# Side-chain edits to a minibinder against arsenate reductase

A phenylalanine in a loop of arsenate reductase marks the site considered here, offering an aromatic surface among charged loop residues and neighbouring helices. A 79-residue minibinder lies against this site, mainly through its second helix.

Target sequence: MSNITIYHNPACGTSRNTLEMIRNSGSEPTIIHYLETPPSHDELVKLIADMGLTVREVLRKNVEPYEQLELDDDRFSDEQLIGFMLQFPILINRPIVVTPMGTRLCRPSEVVLDILPESQRGAFSKEDGERVVDDHGKKIKPSRE

Starting binder sequence: SLKELIVAIIELAVQIIESAGNYTQKDKIDIMRFKAKNIREVSKIGEKITLEQFKEIFDRNFKILKESLEENKKRREAQ

A model of the two together, with the target as the first chain:
Amino acid sequence: MSNITIYHNPACGTSRNTLEMIRNSGSEPTIIHYLETPPSHDELVKLIADMGLTVREVLRKNVEPYEQLELDDDRFSDEQLIGFMLQFPILINRPIVVTPMGTRLCRPSEVVLDILPESQRGAFSKEDGERVVDDHGKKIKPSRE
Amino acid sequence: SLKELIVAIIELAVQIIESAGNYTQKDKIDIMRFKAKNIREVSKIGEKITLEQFKEIFDRNFKILKESLEENKKRREAQ
């Protein structure tokens, strides 16, 4: 259907905001609920490499397996961390978005705008009311309220 | 290296443990804590680790795992 894939957690506001910005560009992405259908080892390795991030930058910290396995210890290799992420997919940070223009960890959610092939079709505000895109489809500069 | 072989032995042992039973989610986290503890303690010693040191690490951590799995089972049966 579309050339856009989102690794989505519907319980996460950032993931929901990202999904809606994709839709506001006129695309319906392939939605992967990675907590239920995690990527394979090779898929996760490729996603991390394509994001241009370290394994630790993709590792989600404020979740039970991170604490229980003591993953803050720098003695774990990247391969060992990837293994834990595959065993406990909650450890994979979200959302990850893949488009023809690139792959990004969309935290904050508006990072997705850098890789969407089409412009925003109208104004967009996050669920908390933060305005991100104006009526002309242009990104609003961050403000310091 | 001997450290790399030891890490491979830890991985294999975890696979054998996982195949040997029907485990709850709590059991699965305890098995992974066992894996993580062995890796950390072996890595703390580093490339000069001996098989005697590994055996001491593994046996201690395996005892802790067995106690945790038994305690999890007792809690399930008490419900």

All complexes are modelled, and every binding outcome is predicted from them rather than measured. Each trial edits the current lead, the best binder so far.

## Trial 1

The variant with leucine in place of both Glu18 and Ile29 is predicted to enhance affinity greatly. Leu29 keeps isoleucine's contacts with the target's Pro65, Gln68 and Phe88 and adds Glu64 and Leu69, while position 18 still only grazes target Gln87. Binder Lys35 gains contact with target Phe84, and binder Arg33 loses a hydrogen bond to the target's Gln68 backbone. A better fit at position 29 is plausible, but neither edit is isolated. Both are carried forward.

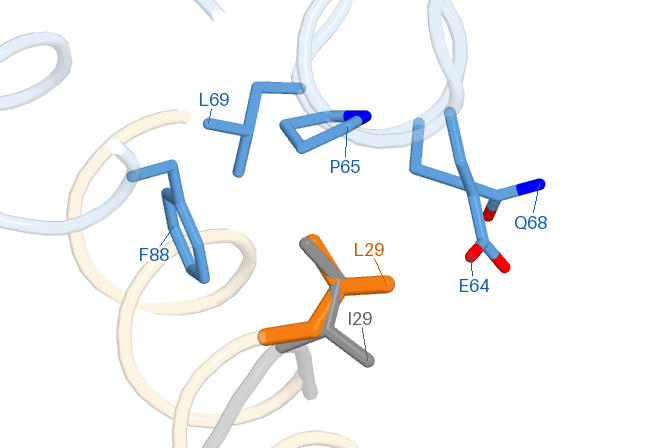
Leucine (orange) in place of Ile29 (gray), with target Glu64, Pro65, Gln68, Leu69 and Phe88 in blue. Each close-up shows one of several predicted models, with close polar atoms joined by dashes; the description keeps to bonds found in a majority of the models.

## Trial 2

Putting glycine in place of Leu29 and threonine in place of Ile39 greatly loosens the current lead's predicted grip. The variant has no reliable bound arrangement. Glycine removes the side chain that meets target Leu69 and Phe88, and threonine offers less hydrocarbon to target Phe76, so either edit could be responsible.

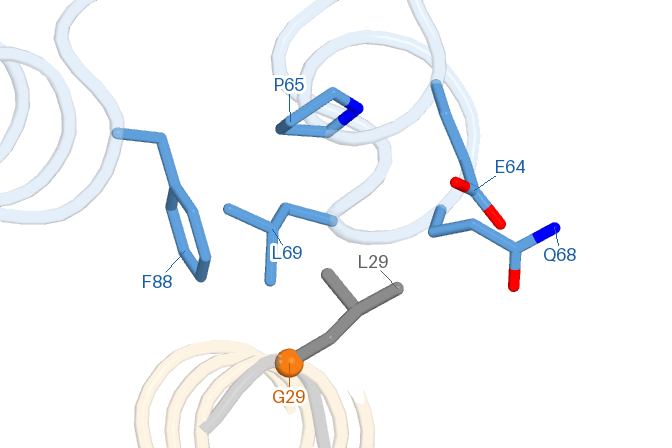
Glycine in place of Leu29, overlaid on the earlier pose near target Pro65, Gln68, Leu69 and Phe88.

## Trial 3

With glutamine in place of Ile39 and aspartate in place of Lys44, the design is predicted to bind worse. Gln39 keeps contact with target Gln80 but loses Phe76. Asp44 forms a salt bridge with target Arg75, which now also lies against the binder's like-charged Arg40. Lost packing and charge repulsion may outweigh the new ion pair.

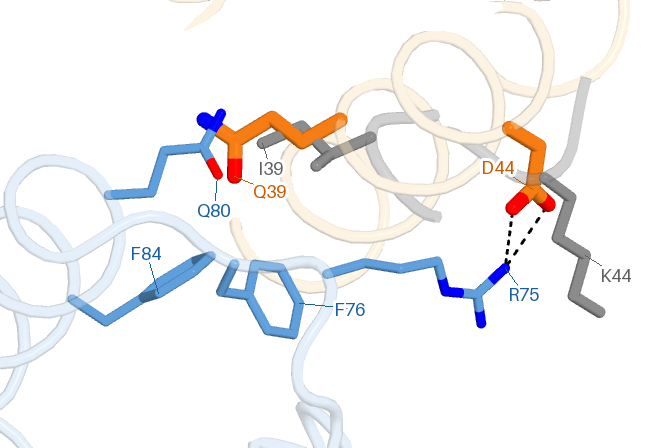
Glutamine in place of Ile39 and aspartate in place of Lys44, with target Arg75, Phe76, Gln80 and Phe84.

## Trial 4

Leucine in place of Arg40 is assessed here, and modelled binding is far weaker than the current lead's. Arg40 forms a salt bridge with target Glu70, hydrogen-bonds to the target's Leu69 backbone and rests against its Asp73 and Phe76. Leucine can make neither polar interaction, which probably explains why no dependable complex emerges.

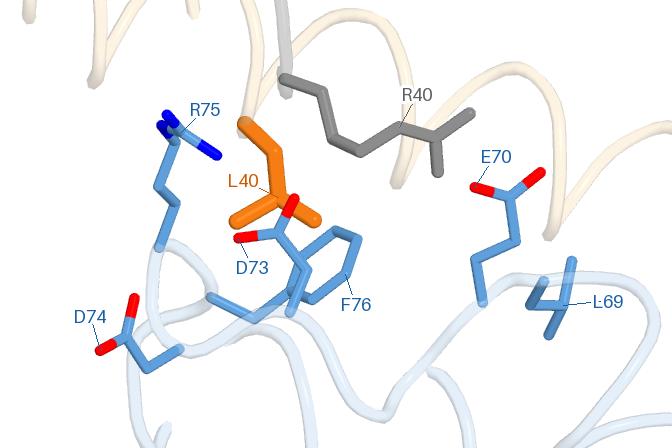
Leucine in place of Arg40, overlaid on the earlier pose near target Leu69, Glu70, Asp73 and Phe76.

## Trial 5

With asparagine in place of Lys48, the predicted association is about as strong as in the current lead. Neither side chain makes lasting contact with the target from this binder loop. The edit is not retained.

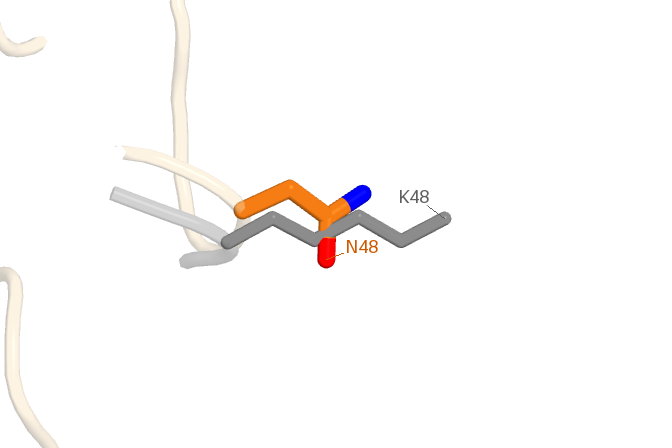
Asparagine in place of Lys48, with no target residue near enough to draw.

## Trial 6

With leucine in place of Arg33, the binder is expected to lose affinity. Leu33 still meets target Leu69 but not Gln68, and binder Arg40 loses contact with target Phe76. A longer side chain with a polar tip seems better suited to spanning the target's Gln68 and Leu69.

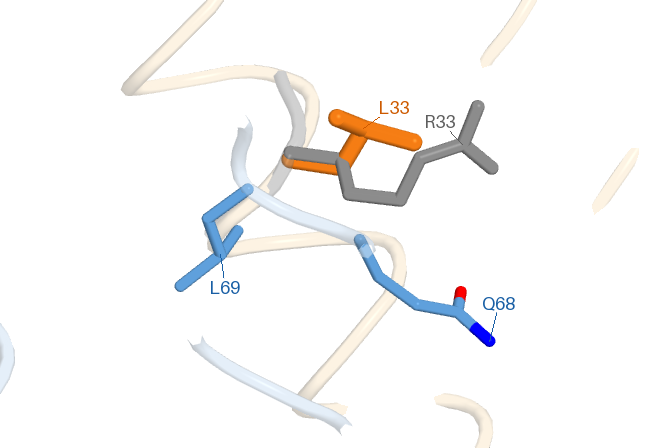
Leucine in place of Arg33, with target Gln68 and Leu69.

## Trial 7

Valine in place of Ala36 is predicted to be a strongly affinity-reducing edit. Alanine's methyl group sits against target Phe76, whereas the variant cannot be placed with any certainty. The branched side chain probably crowds a spot where the second helix approaches the target closely.

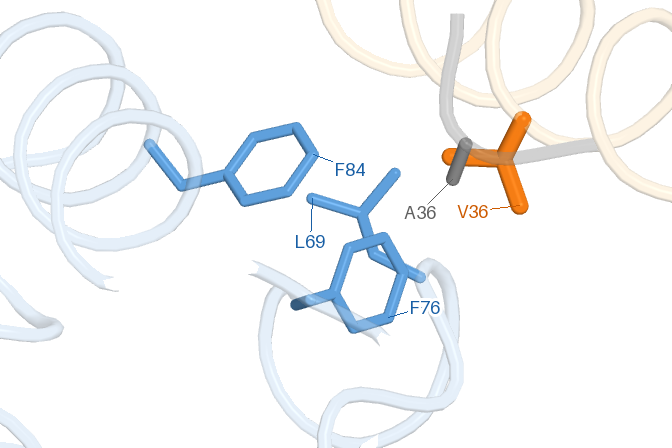
Valine in place of Ala36, with target Leu69, Phe76 and Phe84.

## Trial 8

Introducing tyrosine in place of Glu11 and phenylalanine in place of Gln25 sharply loosens the modelled grip. Glu11, on the first helix, only brushes target Gln80, as Gln25, on the second, does target Phe88. The variant yields no trustworthy complex, and these marginal contacts do not explain why.

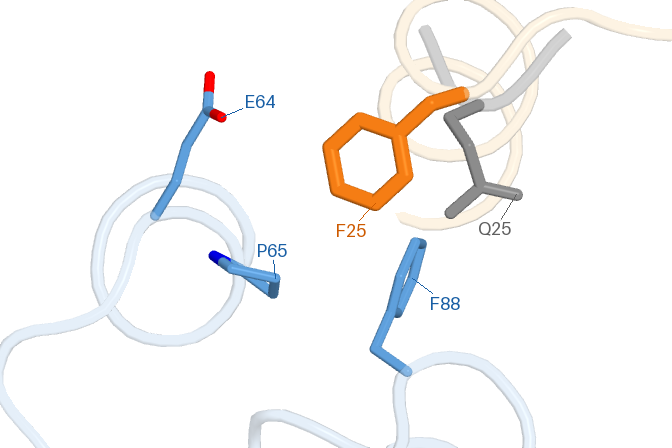
Phenylalanine in place of Gln25, with target Glu64, Pro65 and Phe88.

## Trial 9

With alanine in place of Ser43, the design is predicted to bind better. Both residues lie against target Arg75, so the contacts show no cause, although alanine's greater helix propensity may steady the second helix. The edit joins the current lead.

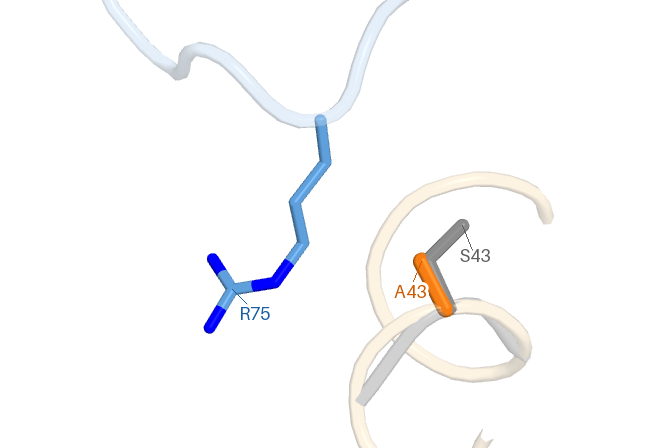
Alanine in place of Ser43, with target Arg75.

## Trial 10

For lysine in place of Arg33, computed binding is on par with the current lead's. Lysine preserves the contacts with target Gln68 and Leu69 and adds a hydrogen bond to Gln68. Either long, basic side chain appears adequate, and Arg33 stays.

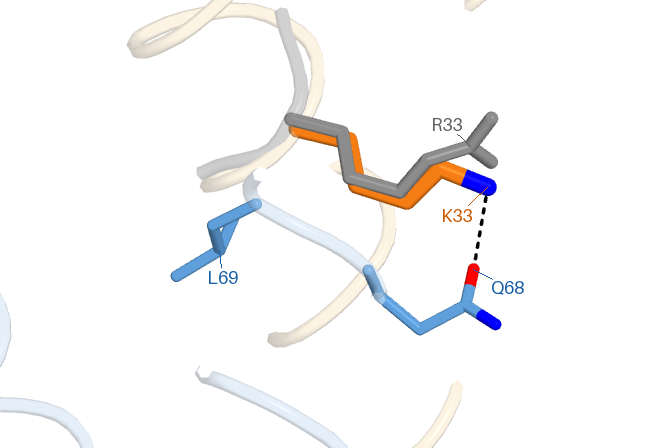
Lysine in place of Arg33, with target Gln68 and Leu69.

## Trial 11

With arginine in place of Ile39, the predicted association is far weaker than in the current lead. Isoleucine nestles against target Phe76 and Gln80, while the variant finds no well-defined placement. A long, charged side chain is probably a poor substitute for that compact hydrophobic contact.

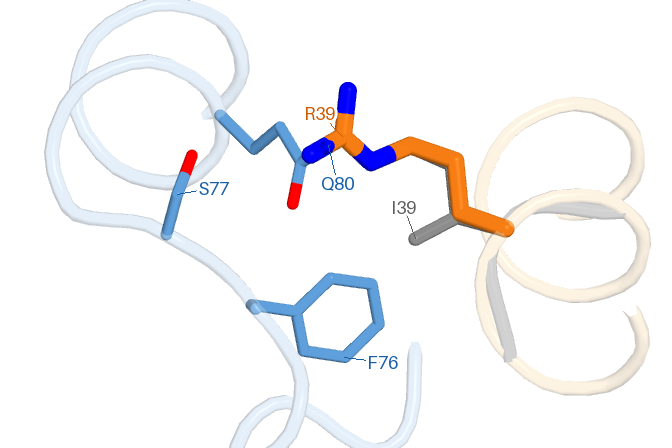
Arginine in place of Ile39, overlaid on the earlier pose near target Phe76, Ser77 and Gln80.

## Trial 12

With leucine in place of Val7, the binder is expected to gain affinity. This first-helix position only skims target Gln80 before and after, leaving the gain unexplained by contacts. Leucine may improve the binder's own helix or core packing. The edit is carried forward.

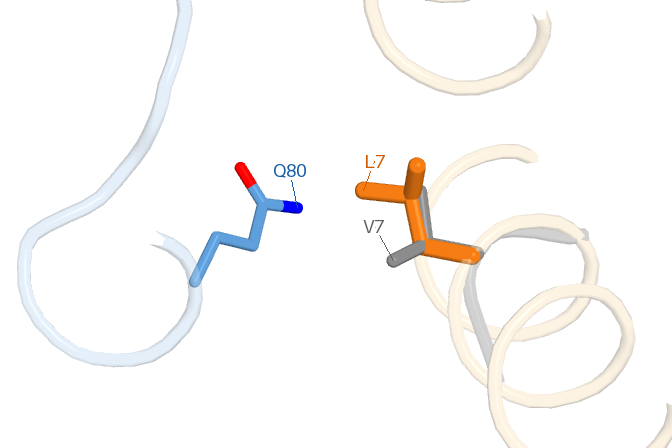
Leucine in place of Val7, with target Gln80.

## Trial 13

Lysine in place of Ile39 is predicted to reduce affinity greatly. Isoleucine's packing against target Phe76 and Gln80 gives way to an uncertain binding geometry. As with arginine, a flexible, charged residue seems unsuited to this position.

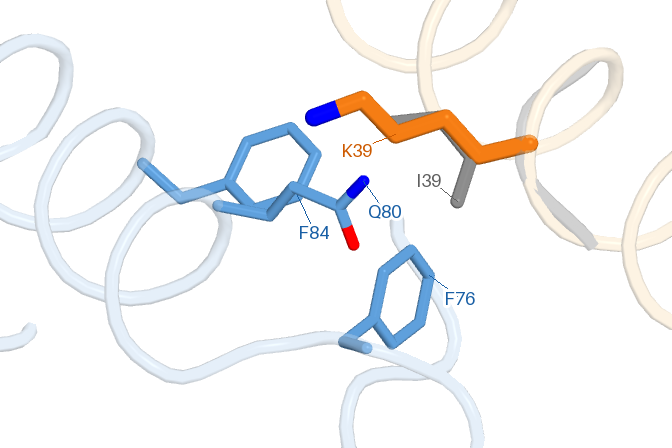
Lysine in place of Ile39, overlaid on the earlier pose near target Phe76, Gln80 and Phe84.

## Trial 14

Putting isoleucine in place of Leu29 and glutamate in place of Lys35 greatly loosens the predicted grip. Ile29 retains target Gln68 and Phe88 but loses Glu64 and Leu69. Glu35 hardly reaches target Phe84, against which the longer lysine rests. Both edits thin the packing, and their shares cannot be separated.

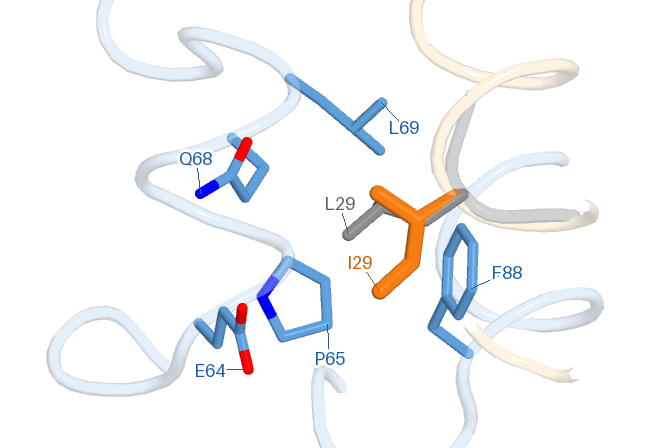
Isoleucine in place of Leu29, with target Glu64, Pro65, Gln68, Leu69 and Phe88.

## Trial 15

With lysine in place of Arg40 and tyrosine in place of Lys44, the design is predicted to bind worse. Lys40 keeps the salt bridge to target Glu70 but lacks the hydrogen bond to the target's Leu69 backbone, and Tyr44 only grazes target Arg75. Binder Ala36 loses target Leu69, while binder Leu29 gains target Pro65. Either edit could account for the decline.

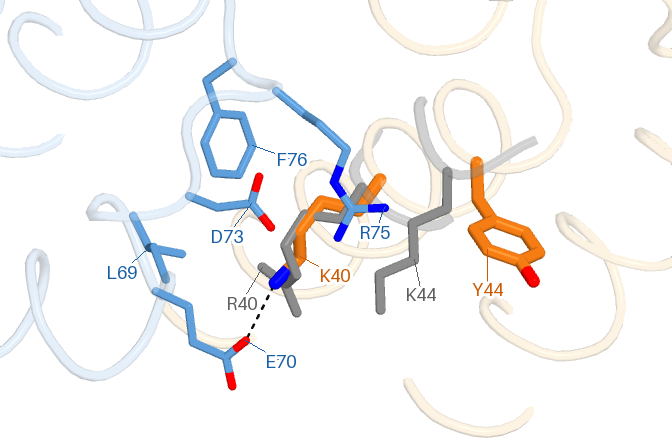
Lysine in place of Arg40 and tyrosine in place of Lys44, with target Leu69, Glu70, Arg75 and Phe76.

## Trial 16

Tyrosine in place of Lys44 is assessed alone, and modelled binding is weaker than the current lead's. Tyrosine still lies against target Arg75, and binder Leu29 gains target Pro65, so the contacts do not explain the loss. This edit may also contribute to the preceding result, leaving the cost of Lys40 uncertain.

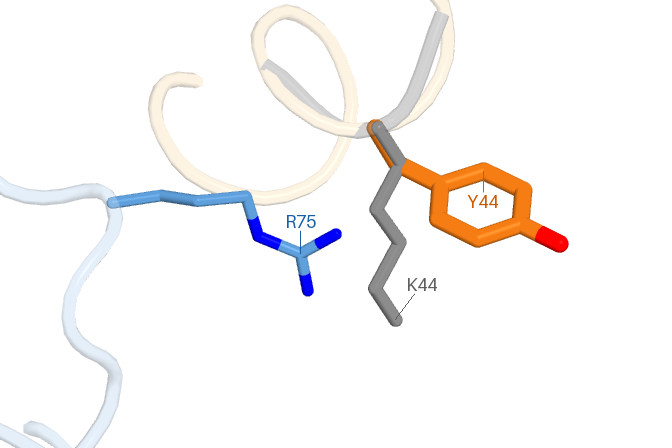
Tyrosine in place of Lys44, with target Arg75.

## Trial 17

With methionine in place of Ile39 and glutamine in place of Ala43, the computed association is far weaker. Met39 keeps target Gln80 but loses Phe76, and binder Leu29 loses target Leu69. A new hydrogen bond from Gln43 to the target's Arg75 backbone apparently fails to compensate. Shape may matter at position 39 as well as hydrophobicity, though the paired edits leave this open.

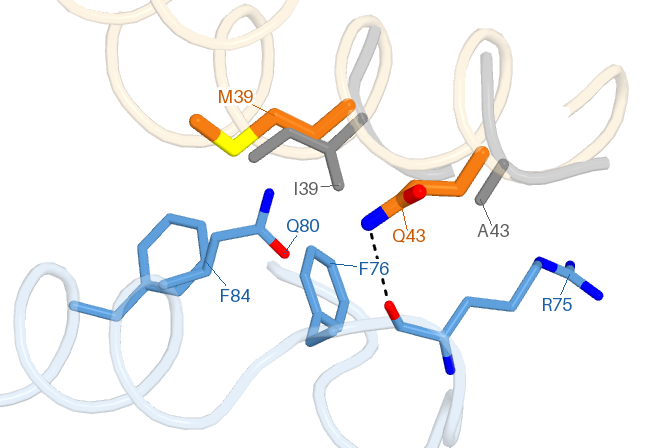
Methionine in place of Ile39 and glutamine in place of Ala43, with target Arg75, Phe76, Gln80 and Phe84.

## Trial 18

With tyrosine in place of Arg40, the binder is expected to show a large loss of affinity. No convincing bound arrangement is found. Like leucine, tyrosine cannot form the salt bridge to target Glu70, and its rigid ring is unlikely to reproduce arginine's reach to the target's Leu69 backbone.

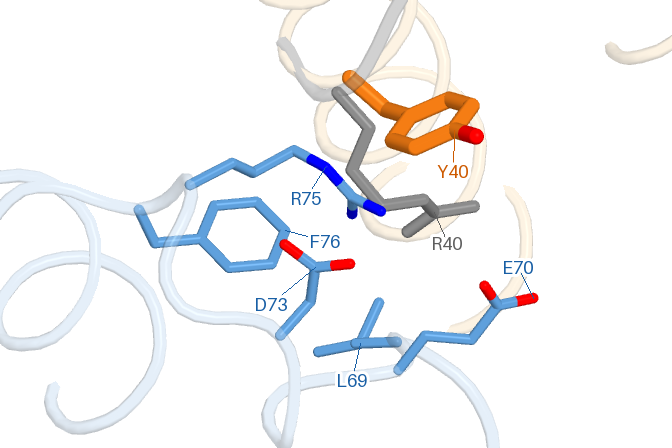
Tyrosine in place of Arg40, overlaid on the earlier pose near target Leu69, Glu70, Asp73 and Phe76.

## Trial 19

Glycine in place of Lys28, together with tyrosine in place of Leu29, is predicted to be strongly affinity-reducing. Position 28 gives up faint contacts with target Gln87 and Phe88. Tyr29 gains target Pro65 but loses Leu69, while binder Arg33 adds a hydrogen bond to target Gln68. The ring may fit poorly, glycine may destabilize the helix, or both.

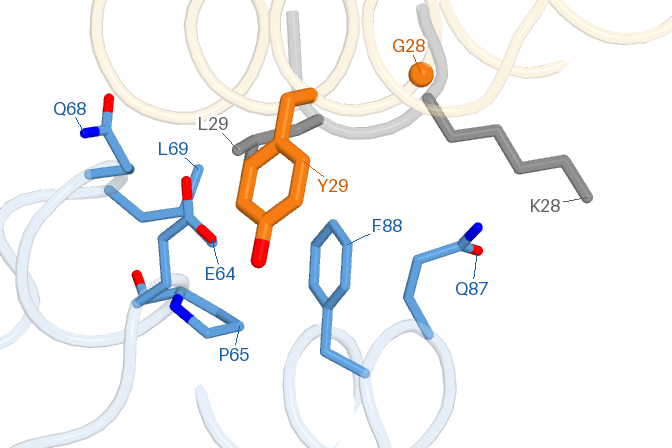
Tyrosine in place of Leu29 and glycine in place of Lys28, with target Pro65, Leu69, Gln87 and Phe88.

## The final design and the target's preferences

The best design comes from trial 12, with leucine in place of Val7, Glu18 and Ile29 and alanine in place of Ser43. It is predicted to bind far better than the starting binder, and its interface is modelled with confidence.

Final binder sequence: SLKELILAIIELAVQIILSAGNYTQKDKLDIMRFKAKNIREVAKIGEKITLEQFKEIFDRNFKILKESLEENKKRREAQ

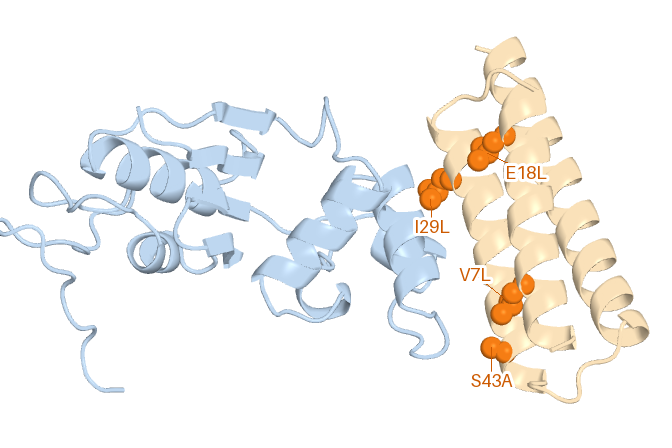
The final complex, with the target pale blue, the binder pale orange and side chains that differ from the start as orange spheres.

The predictions favor a second helix that fits closely over the target's Leu69, Phe76, Phe84 and Phe88. On the binder, this means leucine at 29, a small alanine at 36 and a compact, hydrophobic isoleucine at 39. Binder Met32 and Lys35 add packing, although neither is tested alone. Binder Arg40 supplies the polar anchor, engaging both target Glu70 and the target's Leu69 backbone.

Around this core, the predictions prefer arginine or lysine at binder position 33, alanine at 43, lysine at 44 and leucine at 7. They disfavor added bulk at 36, charged or polar residues at 39, leucine or tyrosine at 40, leucine at 33 and tyrosine at 44. They also favor keeping the packing against target Leu69 and Phe76 over trading it for a new hydrogen bond or salt bridge.